# Tuning a minibinder against Mediator complex subunit 10

The starting design is a 77-residue minibinder that lays its first helix along a helical face of the target, Mediator complex subunit 10 from Actinomycetota, with support from its second helix. All structures and effects here are computed predictions, and none has been confirmed by experiment.

Target sequence: MSTSNEIAQLNQLLSDIKVLMGSLSILDTATLNKDQVSIATALDAINFRVSEINKIVSNLNLRNPTNLMELPINEIWNELSKPNPDTKVLHSLFDDQIDTVRKTALSEILTLSIE

Starting design: HLRERLSYLIRLIQILEEELAELEYAIDRLSRFMKENGSTDPPDKEDYSQLKEQIQDVREFLKIAKKARKAVAEALQ

The two are predicted to dock like this:
Amino acid sequence: MSTSNEIAQLNQLLSDIKVLMGSLSILDTATLNKDQVSIATALDAINFRVSEINKIVSNLNLRNPTNLMELPINEIWNELSKPNPDTKVLHSLFDDQIDTVRKTALSEILTLSIE
Amino acid sequence: HLRERLSYLIRLIQILEEELAELEYAIDRLSRFMKENGSTDPPDKEDYSQLKEQIQDVREFLKIAKKARKAVAEALQ
């Protein structure tokens, strides 16, 4: 994978993470307002973004097996498959693990930009 | 080559500056909420401390990225 292509994937990953966290915020508001249509829409958006993030992380991990990004993908999918996913559980899964992935991506962009 | 690196660093800095602004807004809102409601309860103090740590981390990384941008820009002159 070329440096240009890797940076493009890292930038896409950062964008997808930002959209994911925005969708979680929308889910929080929809849950508070008991807006079932908005809840369903936010959960669909979260599900889609988790799938996109996992694809990029898997590709980056294949290229750089010594600096693996870890996602608790099984725990995330398990919660999202429930009829009524718990927003507190989703936050606990995303706030630490996704933040670590985001920080790793930022650091890698810097490293690749100065090499 | 160097122009590509410069463009990558400019984008990285934009992302970090946007994140810093969002964090500073969040900590300002939390600080005002705590002051207006007199809350010094452990959950509020823990949230405040986490935001401060996040802000410090972003500021340090932003400083490093800006130094790199300056070095690349000078190399292009």

On the binder's first helix, R5 lies against target S113 and E115, Y8 against I7, and L9 against S113. Binder L12 meets the target's hydrophobic L106, I109 and L110, and L16 also touches L106. Further along, binder E18 and E22 form salt bridges with target K18, and E19 with R102. From the second helix, F61 covers target L106, S107 and L110. Each candidate makes edits to the binder and is compared with the baseline, the best design so far.

1. Due to Y8W, L9A and R11Q, the interaction is predicted to be severely undermined. Before the edits, Y8 touches target I7, L9 touches S113 and R11 grazes N11. The candidate has no reliable pose, so the cause is uncertain, though alanine may be too short to fill the leucine's place.

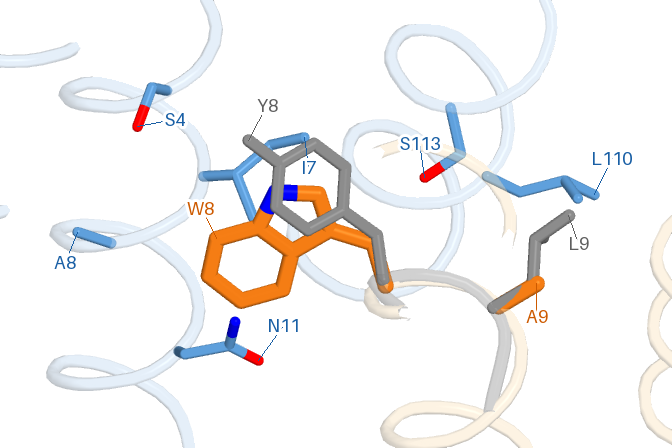
Y8W and L9A overlaid on the baseline pose near target I7 and S113, with old side chains gray, new ones orange and target residues blue. These views use one predicted model apiece and draw its polar contacts as dashes; a bond that most other predictions lack is treated as absent in the text.

2. If R5Q, Y8W and F61I were made, binding would probably be improved. Q5 hydrogen-bonds to the backbone of target S113 and E115, while the larger ring of W8 reaches beyond I7 to T3, S4 and S113. I61 only skims the surface that F61 covered. Elsewhere, binder I15 gains target L14 and I64 gains L110, while L12 loses L106. Broader ring contact and backbone bonding plausibly help, though no edit is isolated. This candidate becomes the baseline.

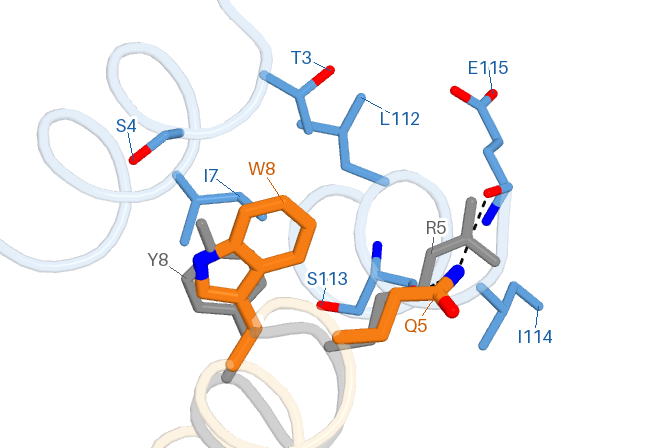
Y8W and R5Q beside target T3, S4, I7, S113 and E115.

3. The E18G, E19F and E22D variant, set against the baseline, is predicted to be a far weaker binder. The original glutamates pair with target K18 and R102. No dependable pose emerges, but removing or shortening all these acids together may cost too much charge pairing, and glycine can destabilize a helix.

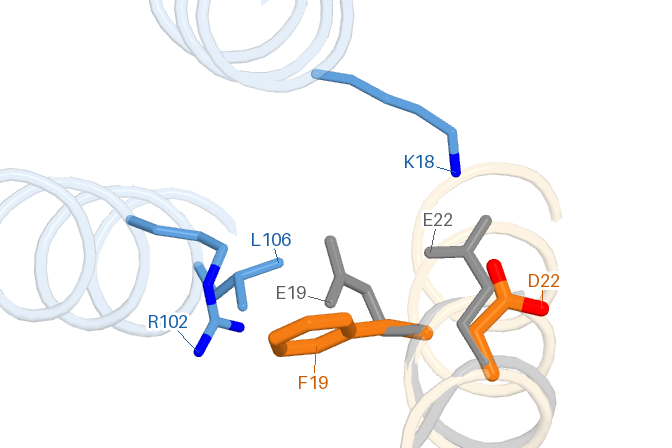
E19F and E22D overlaid on the baseline pose near target K18, R102 and L106.

4. With R32Q, N37R and Q54R, the modelled interaction is essentially undisturbed. Positions 32 and 37 have no lasting target contact before or after. Q54 only brushes target D99, whereas R54 forms a salt bridge with it but also approaches the positive R102. Attraction and repulsion may cancel, and the baseline stays.

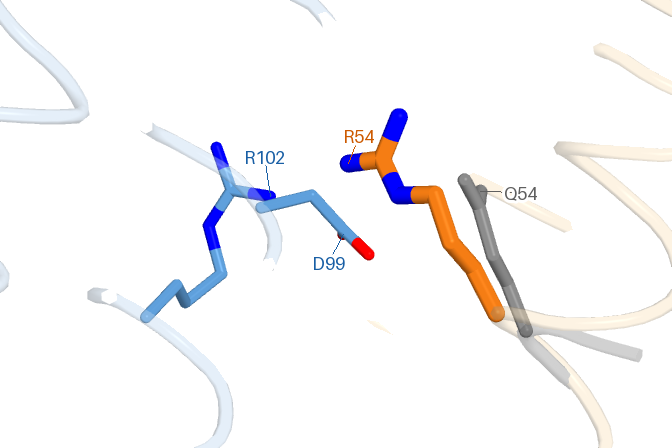
Q54R beside target D99 and R102.

5. If R11H, D47H and Q54R were made, binding would probably be little changed. H11 grazes target N11 as the arginine did, and position 47 stays off the interface. R54 again pairs with target D99 close to R102, suggesting that a new salt bridge adds little when a like charge sits next door.

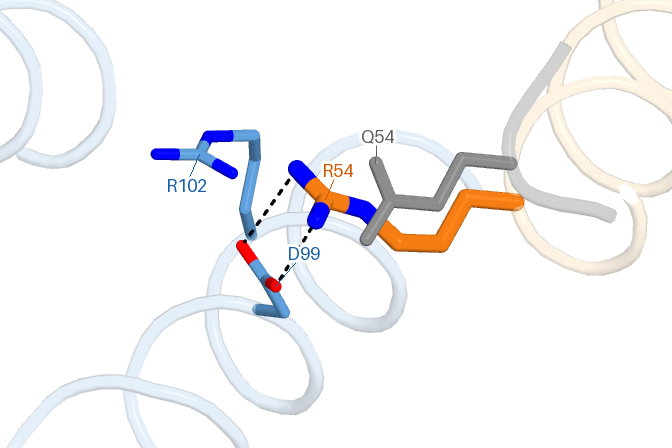
Q54R with target D99 and R102.

6. The W8K, L9V and A65R variant is expected to bind far more weakly than the baseline. W8 spans target T3, S4, I7 and S113, L9 touches S113, and A65 sits at the edge of L110. The new pose is unresolved, but a flexible, charged lysine seems a poor substitute for a broad ring, and valine shortens its neighbor too.

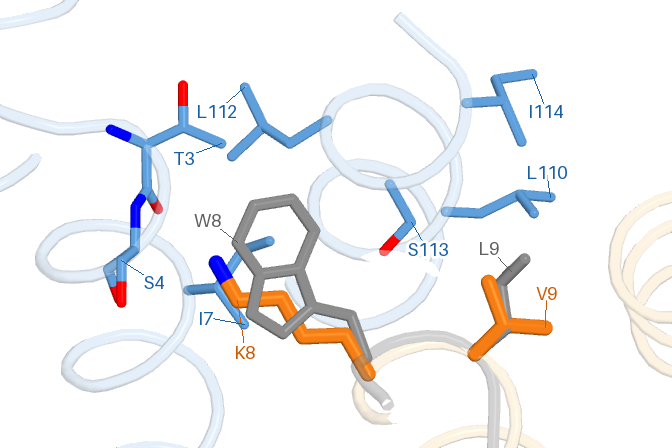
W8K and L9V overlaid on the baseline pose near target T3, S4, I7 and S113.

7. Due to W8H and V58D, the predicted interaction is undermined. H8 keeps target I7 but gives up T3, S4 and S113. D58 adds a salt bridge to target R102 where valine had no steady contact, and binder E4 and Q54 gain hydrogen bonds to target S4 and D99. These polar gains apparently fail to make up for the smaller ring.

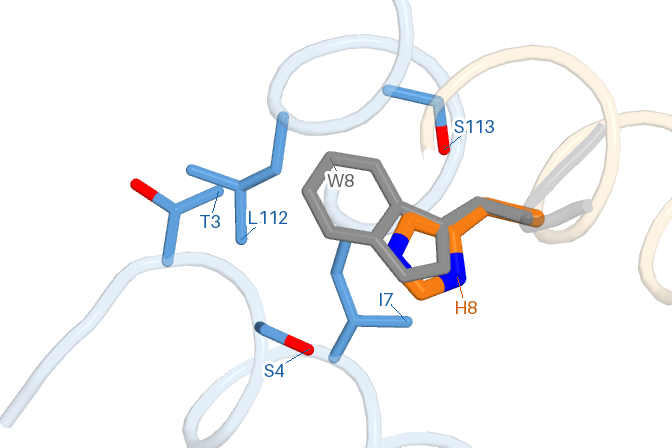
W8H beside target T3, S4, I7 and S113.

8. If E4R and F33Y were made, binding would probably stay about the same. Neither position holds a steady target contact before or after, which likely explains why even a charge reversal passes unnoticed. Binder Q54 settles against target D99 without evident benefit.

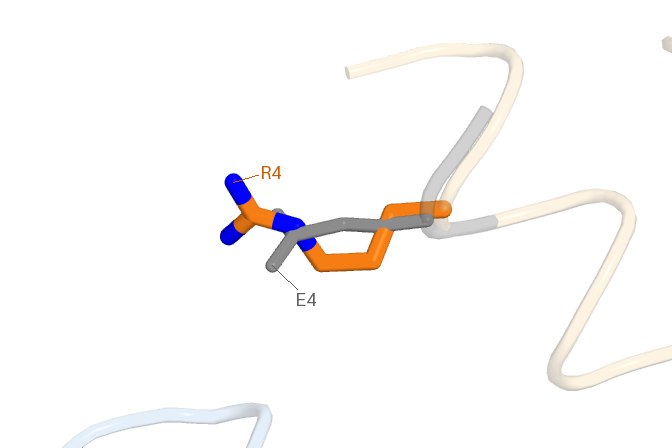
E4R, with no target residue near enough to be drawn.

9. The E19F and D47H variant is predicted to be a stronger binder than the baseline. F19 trades a salt bridge with target R102 for packing against D99, R102, K103 and L106. Arginine and lysine have long hydrocarbon stems that can cradle a ring. Binder E22 now pairs with R102, and L12 and I15 gain L106. H47 remains off the interface and also appeared in the neutral candidate 5, so F19 is the likely source of the gain. Both edits enter the baseline.

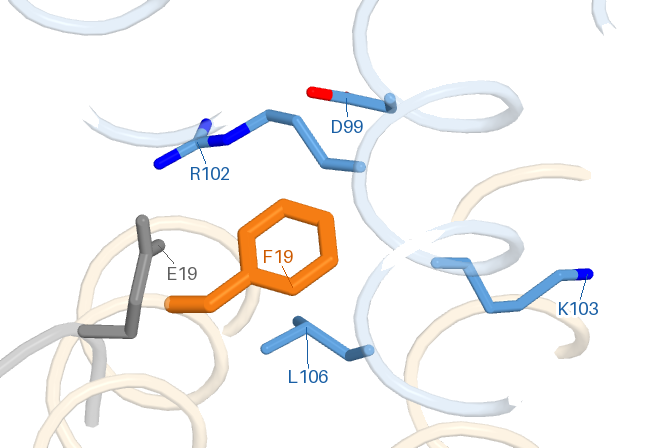
E19F among target D99, R102, K103 and L106.

10. With L12F, L16Y and Q50A, the computed interaction is badly undermined. L12 fits against target L106, I109 and L110, L16 adjoins L106, and Q50 only brushes D96. No trustworthy pose remains to inspect, but aromatic rings may be too bulky where the leucines sit.

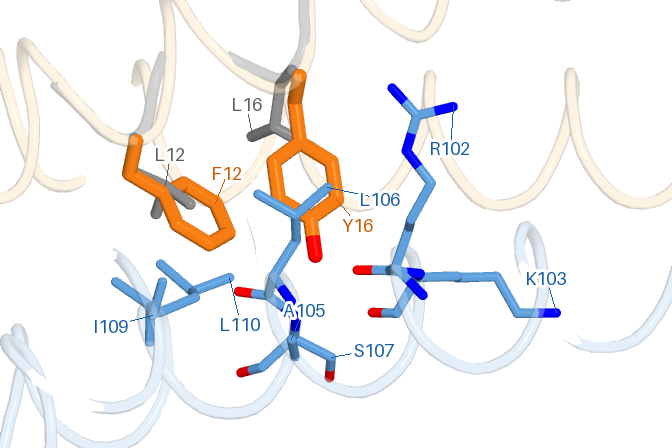
L12F and L16Y overlaid on the baseline pose near target L106, I109 and L110.

11. If Q54R and V58D were made, binding would probably be much as before. Q54, which in this baseline hydrogen-bonds to target T100 and K103, gives way to an arginine that bridges to D95 and D99 but lies near R102. D58 swaps a faint contact with target K103 for a salt bridge to R102. Among other shifts, binder L12 and I15 lose target L106, so the gains may simply offset the losses. The baseline is kept.

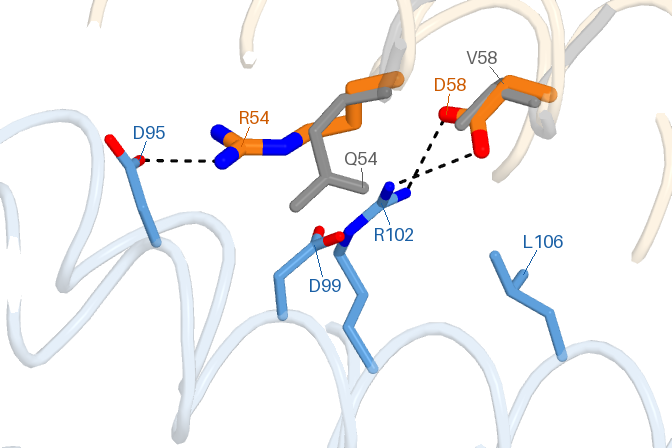
Q54R and V58D near target D95, D99 and R102, with the old binder overlaid on the new pose.

12. The R11N, F19Q and E60A variant is expected to bind more weakly than the baseline. Q19 retains only target R102 from the ring's contacts. The shorter residue at binder position 11 hardly reaches target N11, and position 60 stays clear of the target. Binder I15 also loses target L106, E22 its bridge to R102, and Q54 its bond to T100. Removing the ring probably loosens this whole region.

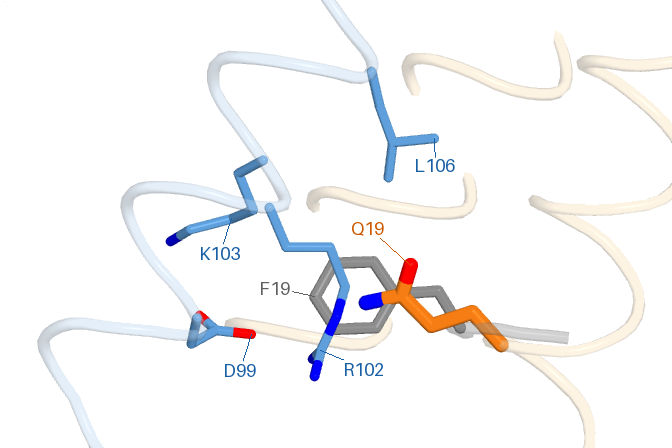
F19Q beside target D99, R102, K103 and L106.

13. Due to F19K, I61S and A68L, the interaction is predicted to be greatly weakened. F19's packing, I61's contact with target S107 and A68's light touch on I114 all vanish as the binder adopts a different pose. Lysine may be unwelcome beside target R102 and K103, and serine removes hydrophobic bulk, but their effects cannot be separated.

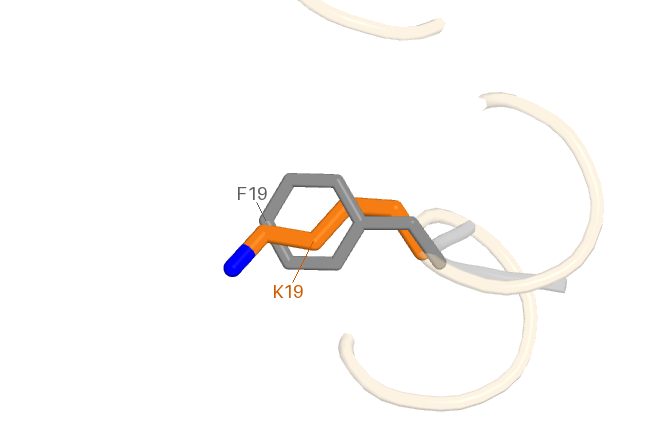
F19K, with the old binder overlaid on the new pose and no target residue near enough to be drawn.

14. If E22Y, L23N and Q50A were made, binding would probably be severely compromised. E22 pairs with target R102, while L23 and Q50 merely graze D99 and D96. The candidate's placement is uncertain, but tyrosine cannot supply the negative charge, making the lost salt bridge a plausible cause.

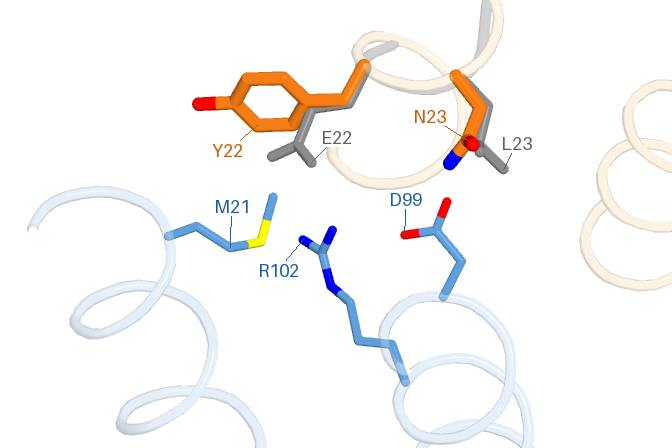
E22Y and L23N overlaid on the baseline pose near target M21, D99 and R102.

15. The L12I and F19T variant is modelled as a far weaker binder than the baseline. I12 keeps target L106 and I109 but loses L110, and T19 keeps R102 and L106 but loses D99 and K103. Both new side chains branch close to the backbone and may lack the necessary reach. New contacts from binder F33 and D44 to target K88, and H47 to H91, do not compensate.

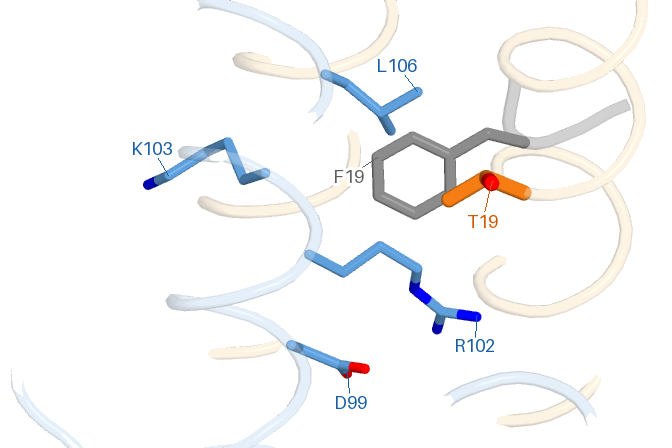
F19T beside target D99, R102, K103 and L106.

16. With L16V, Q50W and I61K, the predicted interaction is sharply undermined. In the baseline, L16 touches target L106, I61 touches S107 and Q50 skims D96. Without a credible pose the explanation is tentative: valine may leave a gap, while lysine brings charge toward a largely hydrophobic patch.

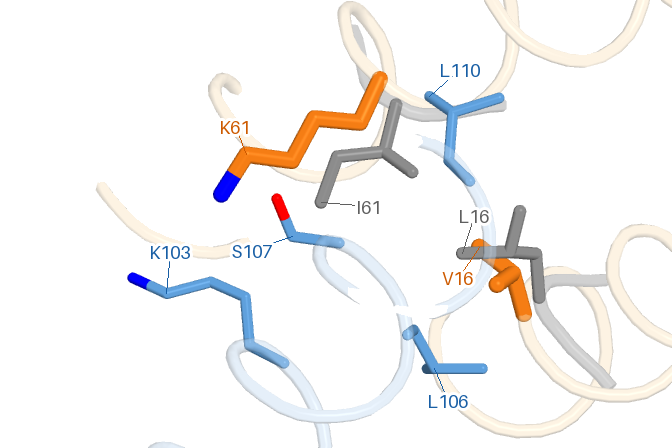
I61K and L16V overlaid on the baseline pose near target K103, L106, S107 and L110.

17. If R11H and A65G were made, binding would probably be heavily compromised. R11 now rests against target N11, and A65 just reaches L110. These modest contacts do not explain the loss of a reliable pose. R11H was tolerated in candidate 5, on an earlier baseline, so glycine may be weakening the second helix.

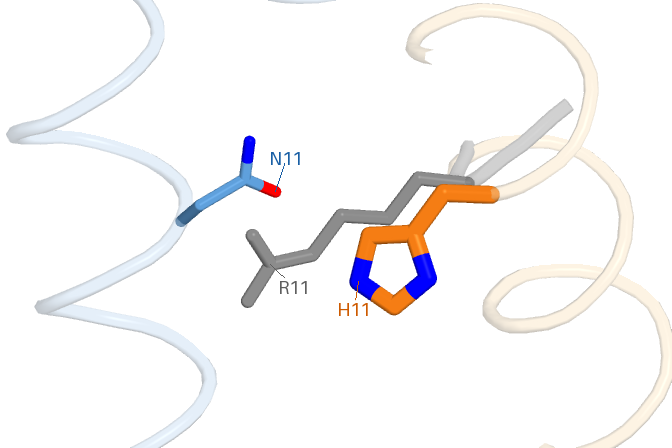
R11H overlaid on the baseline pose near target N11.

18. The Q5Y, E22D and A65Q variant is predicted to bind far more weakly than the baseline. Q5 hydrogen-bonds to the backbone of target S113, E22 pairs with R102, and A65 borders L110. No firm pose is found. Aspartate may be too short for the bridge, or the larger residues at 5 and 65 may not fit.

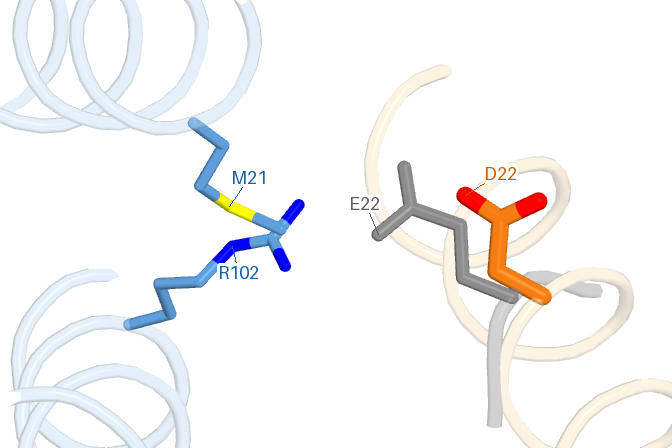
E22D overlaid on the baseline pose near target M21 and R102.

The best design overall is candidate 9, which carries R5Q, Y8W, E19F, D47H and F61I. It is predicted to bind far better than the starting design, with a confidently modelled interface.

Final design: HLREQLSWLIRLIQILEEFLAELEYAIDRLSRFMKENGSTDPPDKEHYSQLKEQIQDVREILKIAKKARKAVAEALQ

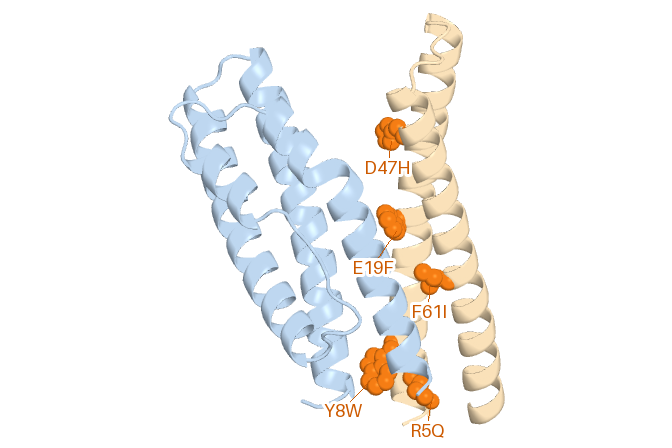
The final complex, with the target pale blue, the binder pale orange and side chains that differ from the start as orange spheres.

For this target, the predictions favor large aromatic residues on either side of a leucine core. Binder W8 spreads over target T3, S4, I7 and S113, and F19 nestles among D99, R102, K103 and L106. Between them, binder L12, I15 and L16 cover target L106, with L12 extending to I109 and L110 and I15 to L14. Binder L9, I61 and I64 add packing against target S113, S107 and L110, respectively.

Around that core, the favored design places polar partners: binder Q5 for the backbone of target S113, R11 for N11, E18 for K18, E22 for R102, Q54 for T100 and K103, and D57 for K103.

The predictions argue against smaller or more polar residues at binder positions 8 and 19, reshaping the leucines at 9, 12 and 16, polar residues at 61, and replacing E22 or A65. These cautions are inferences, since the edits always come in groups. Extra salt bridges from positions 54 and 58 bring no net predicted gain, and edits away from the interface, at 4, 32, 33 and 37, appear to matter little.